# Side-chain swaps in a nanobody against a DUF559 protein

The target is a DUF559 domain-containing protein from Pseudomonadota.

Target sequence: MFTPFHPDMKLKAKSLRKNMTEPEKKLWFGYLRYAKAKFLRQKPIESYIVDFYCSSKKLVIELDGDSHFLTQEAINKDLKRDKILQEKYEIKVLRFLNSEVVSNFDGVCEEIERWIK

Starting nanobody, numbered sequentially rather than by an antibody scheme: EVQLVESGGGLVQPGGSLRLSCAASGRTDRIHLVGWFRQAPGQEREFVALIVWNGGTTDYSDSAKGRFTISRDNAKNTVYLQMNSLKPEDTGVYFCAAFEIRLNPKVYWGQGTQVTVSS

A model of the two together, with the target as the first chain:
Amino acid sequence: MFTPFHPDMKLKAKSLRKNMTEPEKKLWFGYLRYAKAKFLRQKPIESYIVDFYCSSKKLVIELDGDSHFLTQEAINKDLKRDKILQEKYEIKVLRFLNSEVVSNFDGVCEEIERWIK
Amino acid sequence: EVQLVESGGGLVQPGGSLRLSCAASGRTDRIHLVGWFRQAPGQEREFVALIVWNGGTTDYSDSAKGRFTISRDNAKNTVYLQMNSLKPEDTGVYFCAAFEIRLNPKVYWGQGTQVTVSS
Repeated sequence: MFTPFHPDMKLKAKSLRKNMTEPEKKLWFGYLRYAKAKFLRQKPIESYIVDFYCSSKKLVIELDGDSHFLTQEAINKDLKRDKILQEKYEIKVLRFLNSEVVSNFDGVCEEIERWIK
Repeated sequence: EVQLVESGGGLVQPGGSLRLSCAASGRTDRIHLVGWFRQAPGQEREFVALIVWNGGTTDYSDSAKGRFTISRDNAKNTVYLQMNSLKPEDTGVYFCAAFEIRLNPKVYWGQGTQVTVSS
């Protein structure tokens, strides 16, 4: 499935891939790069860059800091993006807290596995 | 859905302590984190403390660090905020909020409980 993006996002995505957070590195190198379905890192879609994307399952995985959700602005921004991804591309967004990746890695991987099998 | 009921607010002298409770019911299996927030008259609602529902990771605002402790009773689906060394600037309505984040983020708010710290 083709997911177009704004050209400026290509440079930004490349920079983000060079500067992954520690939870992102743990999930990528510890599970996602070896998962049964293929994931890409820091995938630009439209004006957004998603953390991990699997085109065969139409699945985005996002990692967020524990404090990310504490403002209505952040919640509204996430909902707007998710609506666009769902309506235009039938993409589901599966979110985990950074602390879940750090402290319950196996549980995170098991949940993702249920979505990709 | 998730329902939240706060309790434990009241009037206390500076330097005193209060323990707030936030009892969660309904689809508590969907809760991923709980936060305490407060709002003083004429001010915007501000973050105080959070706890990740499973695993118990906590974080605090600068004003809460060292004085407040957030905790969870797994058996009762209840989150507590222990507030020590209270100051007049801690006065406000304290709200708990539960966050469902896995799919389509949602926030559920309690009705709030009043905390008044005055001499």

All structures and outcomes here are computed, so each verdict reflects a predicted interface and not a measured affinity.

## Leu50Ile + Val52Ile

In the binder's CDR2, Leu50 lies against target Asp66 and Ser67, and Val52 against target Asp66 and Leu97. Changing both to isoleucine gives a predicted loss, and the starting design remains the running best. Ile52 keeps target Leu97, but Ile50 only grazes target Leu70. Neither holds Asp66, which suggests a poorer fit despite similar chemistry.

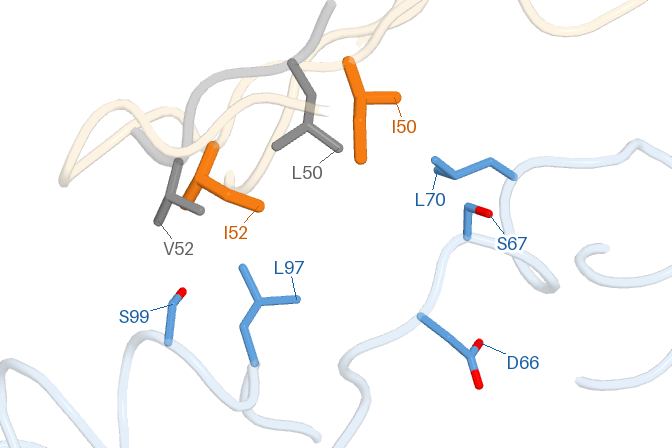
Leu50Ile + Val52Ile near target Asp66, Ser67, Leu70 and Leu97, with old side chains gray, new ones orange and target residues blue. These views use one predicted model apiece and draw its polar contacts as dashes; the text counts only contacts that most of the models share.

## Phe99Ile + Arg102Asn

In CDR3, binder Phe99 covers target Phe69, Leu70 and Ile75. Binder Arg102 rests on target Leu94, Phe96 and Glu111, hydrogen-bonds to the Arg95 backbone, and forms salt bridges with Glu100 and Glu111. The mutant falls far behind in the prediction and is dropped. It cannot be placed reliably on the target. Losing arginine's reach and charge is a plausible cause, though the swaps are not separated.

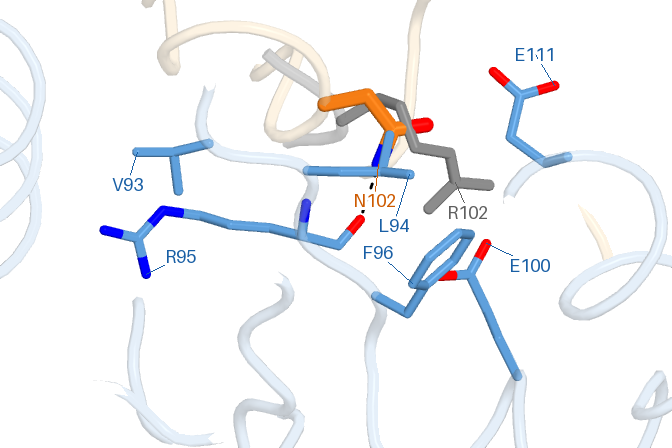
Arg102Asn beside target Leu94, Arg95, Phe96, Glu100 and Glu111.

## Phe99Met

Methionine replaces the binder ring that spans target Phe69, Leu70 and Ile75. The calculation disfavors it, so phenylalanine stays. Met99 retains only target Phe69, while binder Leu50 and Val52 slip off target Ser67 and Asp66, respectively. The flexible chain seems to cover less of this hydrophobic patch, with nothing gained in exchange.

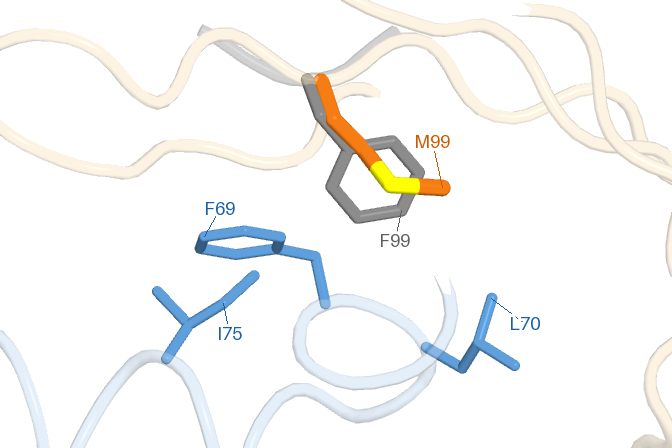
Phe99Met with target Phe69, Leu70 and Ile75.

## Leu50Lys + Phe99Gly

Binder Leu50, next to target Asp66 and Ser67, becomes charged, and binder Phe99 loses the side chain that meets target Phe69, Leu70 and Ile75. The result is a predicted loss, and neither swap is kept. Lys50 forms a salt bridge with target Asp66, but Gly99 hardly reaches the target. Binder Val52 also leaves target Asp66, and binder Ile101 leaves target Arg95. The new charge pair probably cannot repay the lost packing.

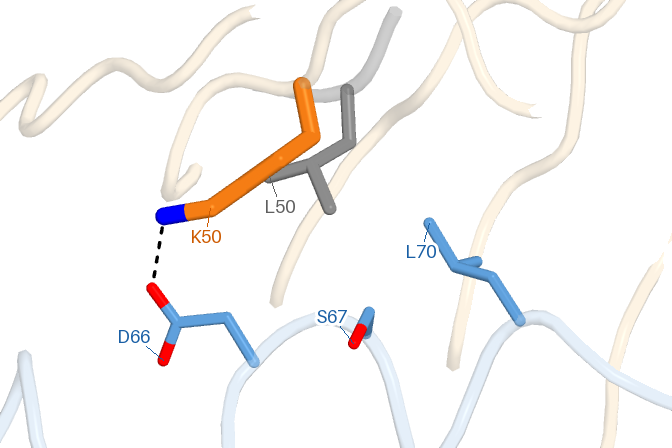
Leu50Lys near target Asp66, Ser67 and Leu70.

## Ile101Met + Val107His

Within CDR3, binder Ile101 nestles among target Phe69, Arg95, Phe96 and Leu97, while binder Val107 touches target Ile75. This mutant is strongly disfavored by the calculation and is set aside. No dependable binding arrangement emerges, so contacts cannot explain the result. Methionine may fit the central site poorly, but histidine could also be responsible.

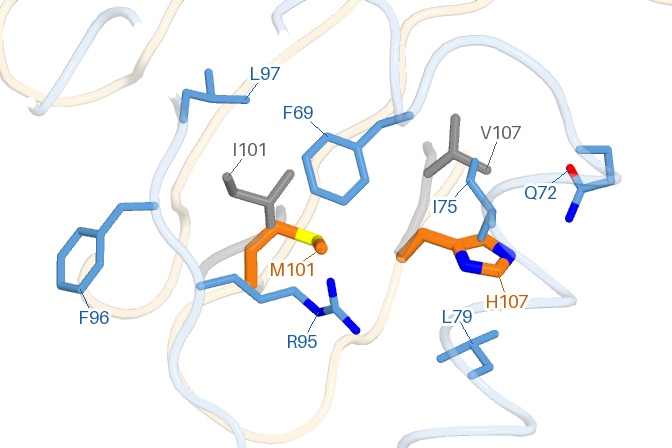
Ile101Met + Val107His among target Phe69, Ile75, Arg95, Phe96 and Leu97.

## Val107Arg

Binder Val107, whose partner is target Ile75, becomes arginine. The mutant comes out ahead in the prediction and is the new running best. Arg107 lies along target Gln72 and hydrogen-bonds both to it and to the backbone of target Leu70. A long hydrogen-bond donor appears to suit this helical region, reaching polar groups that valine cannot use.

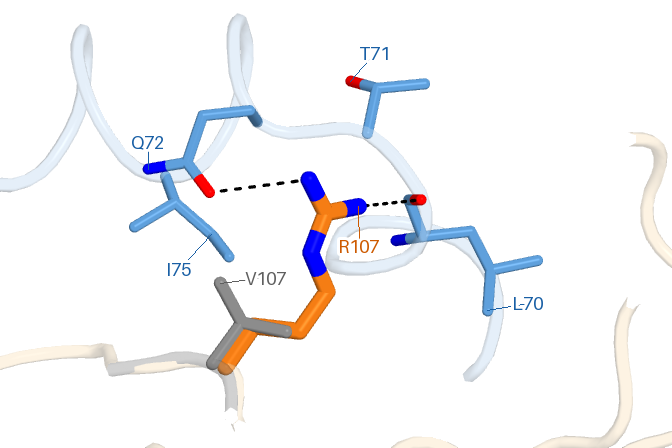
Val107Arg with target Leu70, Thr71, Gln72 and Ile75.

## Val52Tyr

On the Arg107 background, tyrosine replaces binder Val52, which sits against target Asp66 and Leu97. A large predicted loss follows, and valine is retained. Tyr52 keeps target Leu97 and hydrogen-bonds to target Glu100. However, binder Phe99 loses target Ile75, and binder Ile101 and Pro105 both lose target Arg95. The bulky ring may disturb the seating of CDR3, at a cost exceeding its local gain.

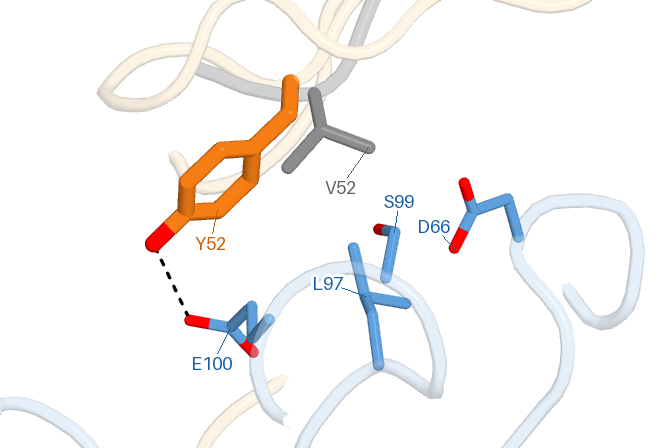
Val52Tyr near target Asp66, Leu97 and Glu100.

## Gly55Ser + Arg102Phe

Binder Gly55 in CDR2 just brushes target Ser103, whereas binder Arg102 engages the target's Leu94–Phe96 strand, Glu100 and Glu111. The calculation heavily disfavors the pair, which is discarded. Ser55 is as marginal as glycine. Phe102 keeps the backbone-to-backbone hydrogen bond with target Arg95 and touches Phe96, but has no salt bridges, and binder Pro105 leaves target Phe69. Position 102 is the likelier source of the loss.

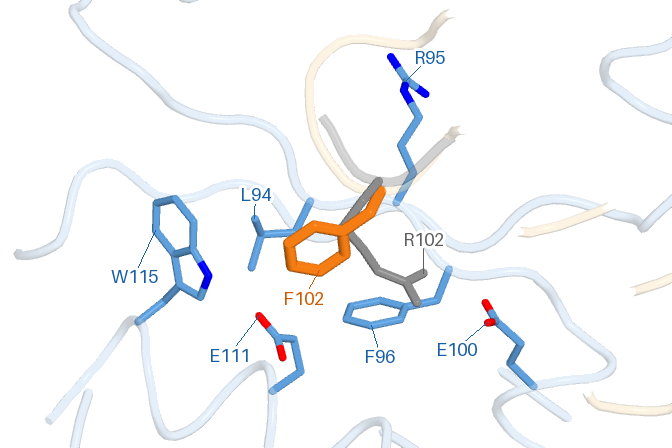
Arg102Phe against target Leu94, Arg95, Phe96, Glu100 and Glu111.

## Arg102Gly

This swap alone removes the binder side chain that lies across the target strand and pairs with its neighboring glutamates. The predicted loss is large, and Arg102 stays. The model finds no trustworthy placement for the mutant. Glycine can still make backbone hydrogen bonds, so arginine's packing and charge, and perhaps its restraint of the loop, appear to be what is missing.

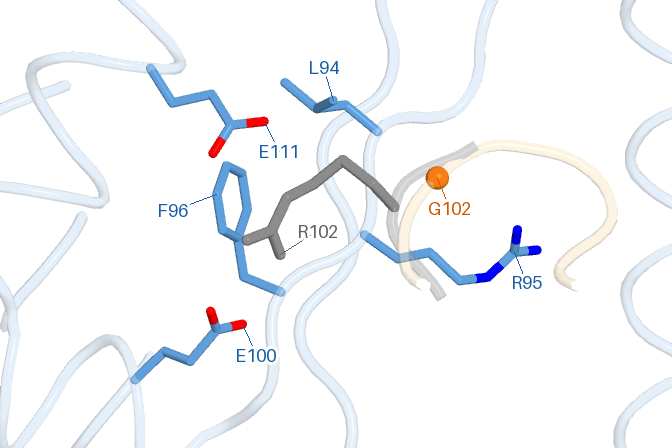
Arg102Gly, laid onto the earlier design's pose, near target Leu94, Arg95, Phe96, Glu100 and Glu111.

## His32Thr

Binder His32 in CDR1 makes only glancing contact with target Leu97 and Glu100. With threonine the prediction is essentially level, and the running best is unchanged. Thr32 settles against target Leu97, while binder Arg102 gives up its packing and salt bridge with target Glu111. These effects may offset each other.

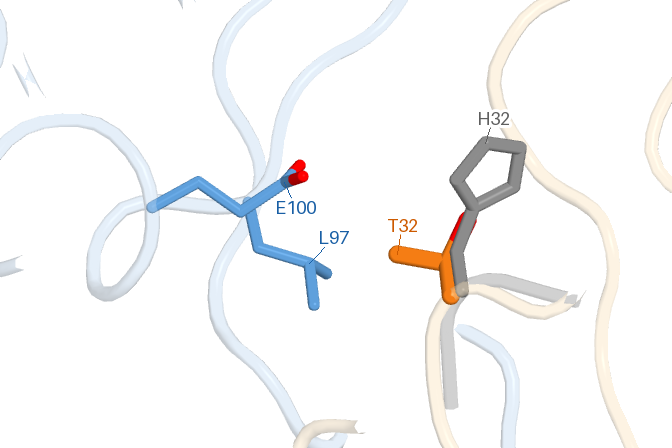
His32Thr beside target Leu97 and Glu100.

## Arg102Met + Leu103Phe

Binder Arg102, the partner of the target strand and glutamates, is changed together with binder Leu103, which contacts target Leu94 and Trp115. The mutant comes out behind in the prediction and is not kept. Met102 preserves packing with target Leu94 and Glu111 and the backbone pairing with Arg95. Phe103 adds target Lys92 and Val93 to leucine's contacts. Methionine probably imitates arginine's length, but cannot supply its salt bridges.

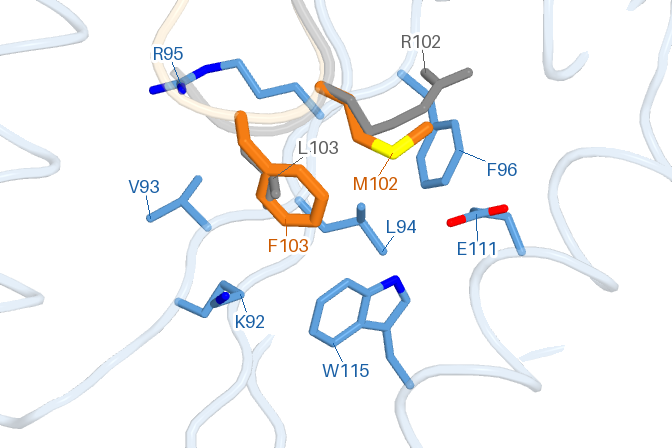
Arg102Met + Leu103Phe with target Lys92, Val93, Leu94, Arg95, Glu111 and Trp115.

## Leu33Ile + Leu50Arg

In the running best, binder Leu33 of CDR1 skims target Asp66, and binder Leu50 meets target Asp66, Ser67 and Leu70. These swaps bring a large predicted loss and are dropped. Ile33 now contacts target Asp66 and Leu97. Arg50 keeps target Asp66 and Leu70 and hydrogen-bonds to Ser67. The contacts look reasonable and do not explain the outcome.

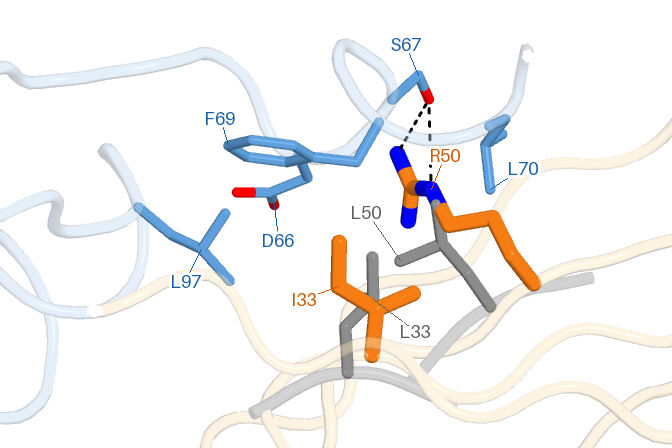
Leu33Ile + Leu50Arg around target Asp66, Ser67, Leu70 and Leu97.

## Arg102Thr + Leu103Phe

Threonine replaces binder Arg102 at the target strand and glutamates, and phenylalanine again replaces binder Leu103 at target Leu94 and Trp115. The prediction puts this mutant far behind, leaving the running best in place. Thr102 keeps the strand's hydrogen bonds and packing but reaches neither glutamate, and Phe103 adds target Lys92. Binder His32 gains a hydrogen bond to target Glu100, while binder Pro105 loses target Arg95. Since the methionine version loses less, length at 102 seems to matter alongside charge.

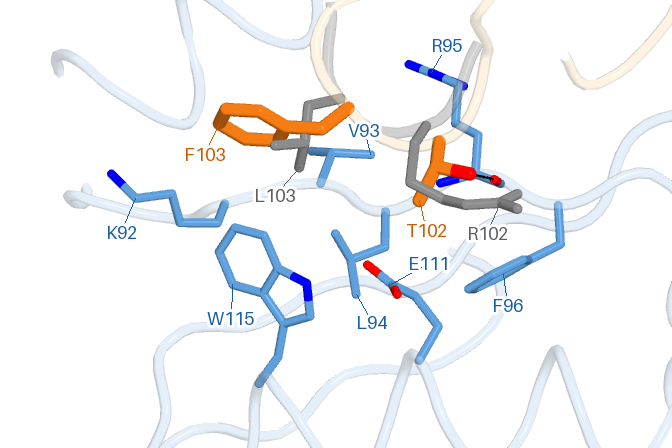
Arg102Thr + Leu103Phe with target Lys92, Leu94, Arg95, Phe96 and Trp115.

## Gly55Leu

Binder Gly55, scarcely in contact with target Ser103, acquires a leucine side chain. The calculation shows no clear preference, so glycine remains. Leu55 lies along target Ser99, Glu100 and Ser103, but binder Thr57 loses target Ser99. The swap may largely trade one contact with this helix for another.

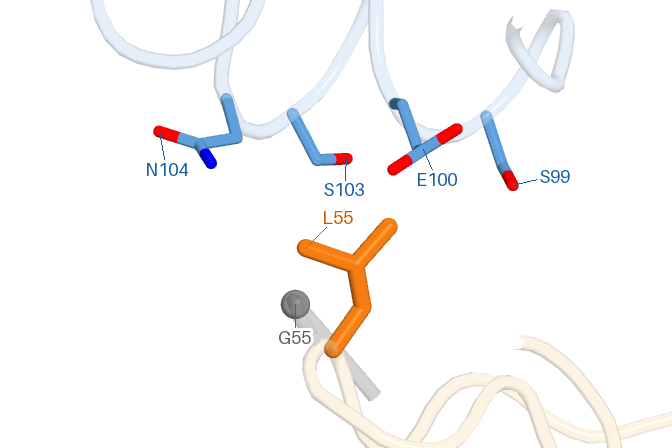
Gly55Leu along target Ser99, Glu100 and Ser103.

## Ile101Pro

Proline replaces binder Ile101 amid target Phe69, Arg95, Phe96 and Leu97. It is sharply disfavored by the calculation and is not retained. Pro101 only grazes target Arg95 and Glu100. Binder His32 gains packing and a hydrogen bond with target Glu100, but binder Val52 and Thr57 lose target Leu97 and Ser99, respectively. Proline likely leaves the hydrophobic site unfilled and may distort the backbone beside binder Arg102.

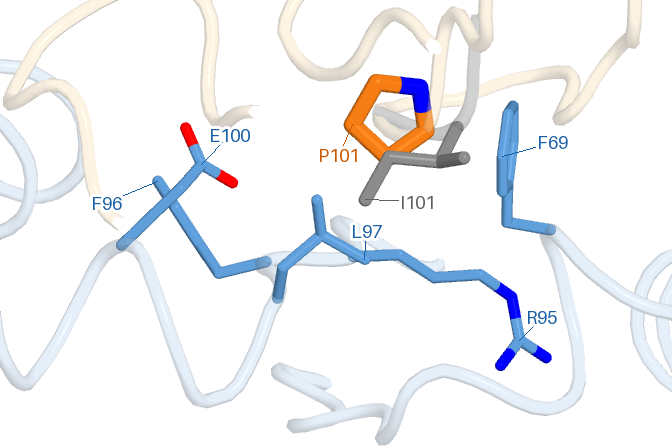
Ile101Pro near target Phe69, Arg95, Phe96, Leu97 and Glu100.

## Asn104Arg

Binder Asn104 in CDR3 lies at the very edge of contact with target Leu79. Arginine leaves the prediction about where it was and is not adopted. Arg104 is equally peripheral, so its added length and charge apparently find no steady partner.

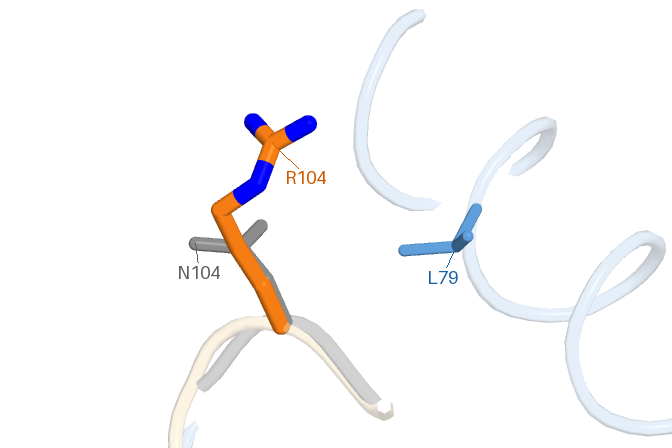
Asn104Arg near target Leu79.

## Phe99Ile + Asn104Trp

Binder Phe99, on target Phe69, Leu70 and Ile75, changes along with binder Asn104, which grazes target Leu79. The pair yields a predicted gain and joins Arg107 in the running best. Ile99 holds only target Phe69, but Trp104 spreads over target Leu79, Asp82, Lys83 and Gln86. Binder Leu33 gains target Asp66 and Phe69, and binder Arg107 gains target Thr71. The broad indole ring plausibly helps by covering the helix face, although neither swap is tested alone. Ile99's tolerance here also points toward Asn102 in the earlier Phe99Ile + Arg102Asn loss.

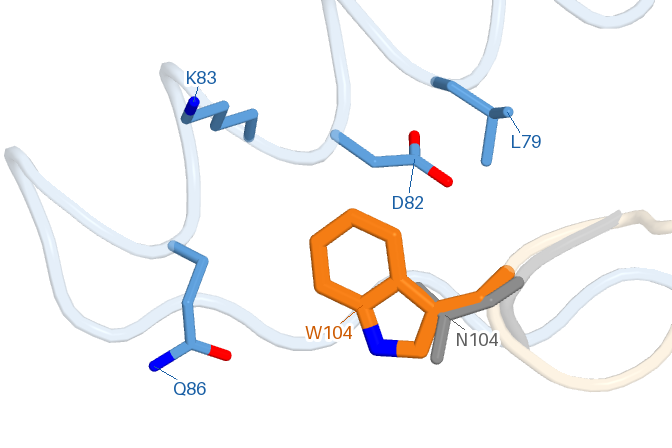
Asn104Trp with target Leu79, Asp82, Lys83 and Gln86.

## His32Thr + Gly55Leu

In the updated running best, binder His32 brushes target Leu97 and Glu100, and binder Gly55 has no stable partner. The combination is favored by the calculation, and both swaps are carried forward. Thr32 rests on target Leu97 and Leu55 on target Ser99, Glu100 and Ser103, while binder Arg102 stops packing against target Glu111. Each swap alone was neutral in the earlier background. Small benefits may add up here, or may depend on the altered CDR3.

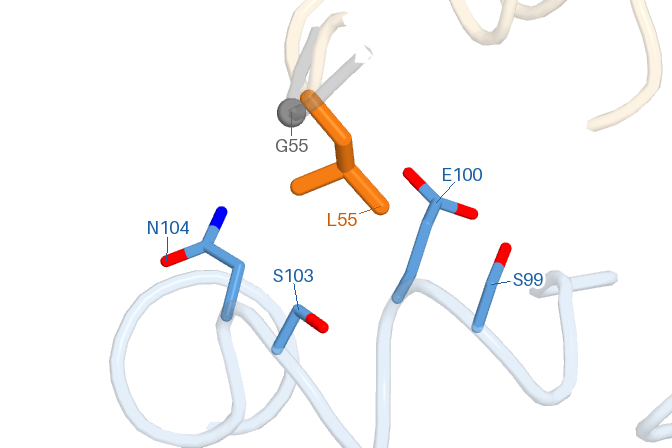
Gly55Leu beside target Ser99, Glu100 and Ser103.

## The final design

The overall best carries His32Thr + Gly55Leu + Phe99Ile + Asn104Trp + Val107Arg. It comes out far ahead of the start in the prediction, with a confidently modelled interface.

Final sequence: EVQLVESGGGLVQPGGSLRLSCAASGRTDRITLVGWFRQAPGQEREFVALIVWNLGTTDYSDSAKGRFTISRDNAKNTVYLQMNSLKPEDTGVYFCAAIEIRLWPKRYWGQGTQVTVSS

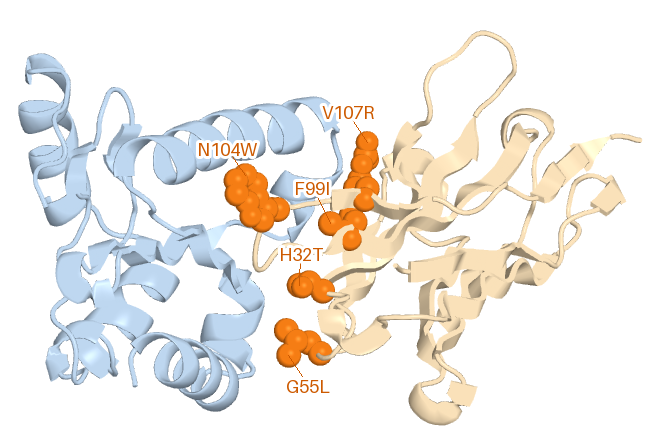
The final complex, with the target pale blue, the binder pale orange and side chains that differ from the start as orange spheres.

## What this target wants from a binder

The predictions favor an interface centered on CDR3 and the target's Leu94–Leu97 strand. Binder position 101 suits isoleucine, packed between that strand and target Phe69. Position 102 suits arginine, which hydrogen-bonds to the target Arg95 backbone and pairs with target Glu100; its salt bridge to Glu111 appears dispensable. Binder Leu103 covers target Leu94 and Trp115, and binder Pro105 meets target Phe69 and Arg95.

On the neighboring target helices, the calculation favors a long hydrogen-bond donor at binder 107 and, in combination with Ile99, a broad aromatic ring at 104. Binder Leu33, Leu50 and Val52 supply compact hydrophobic packing, while framework Phe37 and Phe47 cover target Leu70. Thr32 and Leu55 together extend the contact around target Leu97 to Ser103.

The predictions argue against replacing binder Arg102, placing proline at 101 or tyrosine at 52, and thinning the packing at 99 without compensation. Positive charge at 50 appears only in disfavored pairs. A new hydrogen bond or salt bridge is not expected to strengthen binding if it comes at the expense of the central packing.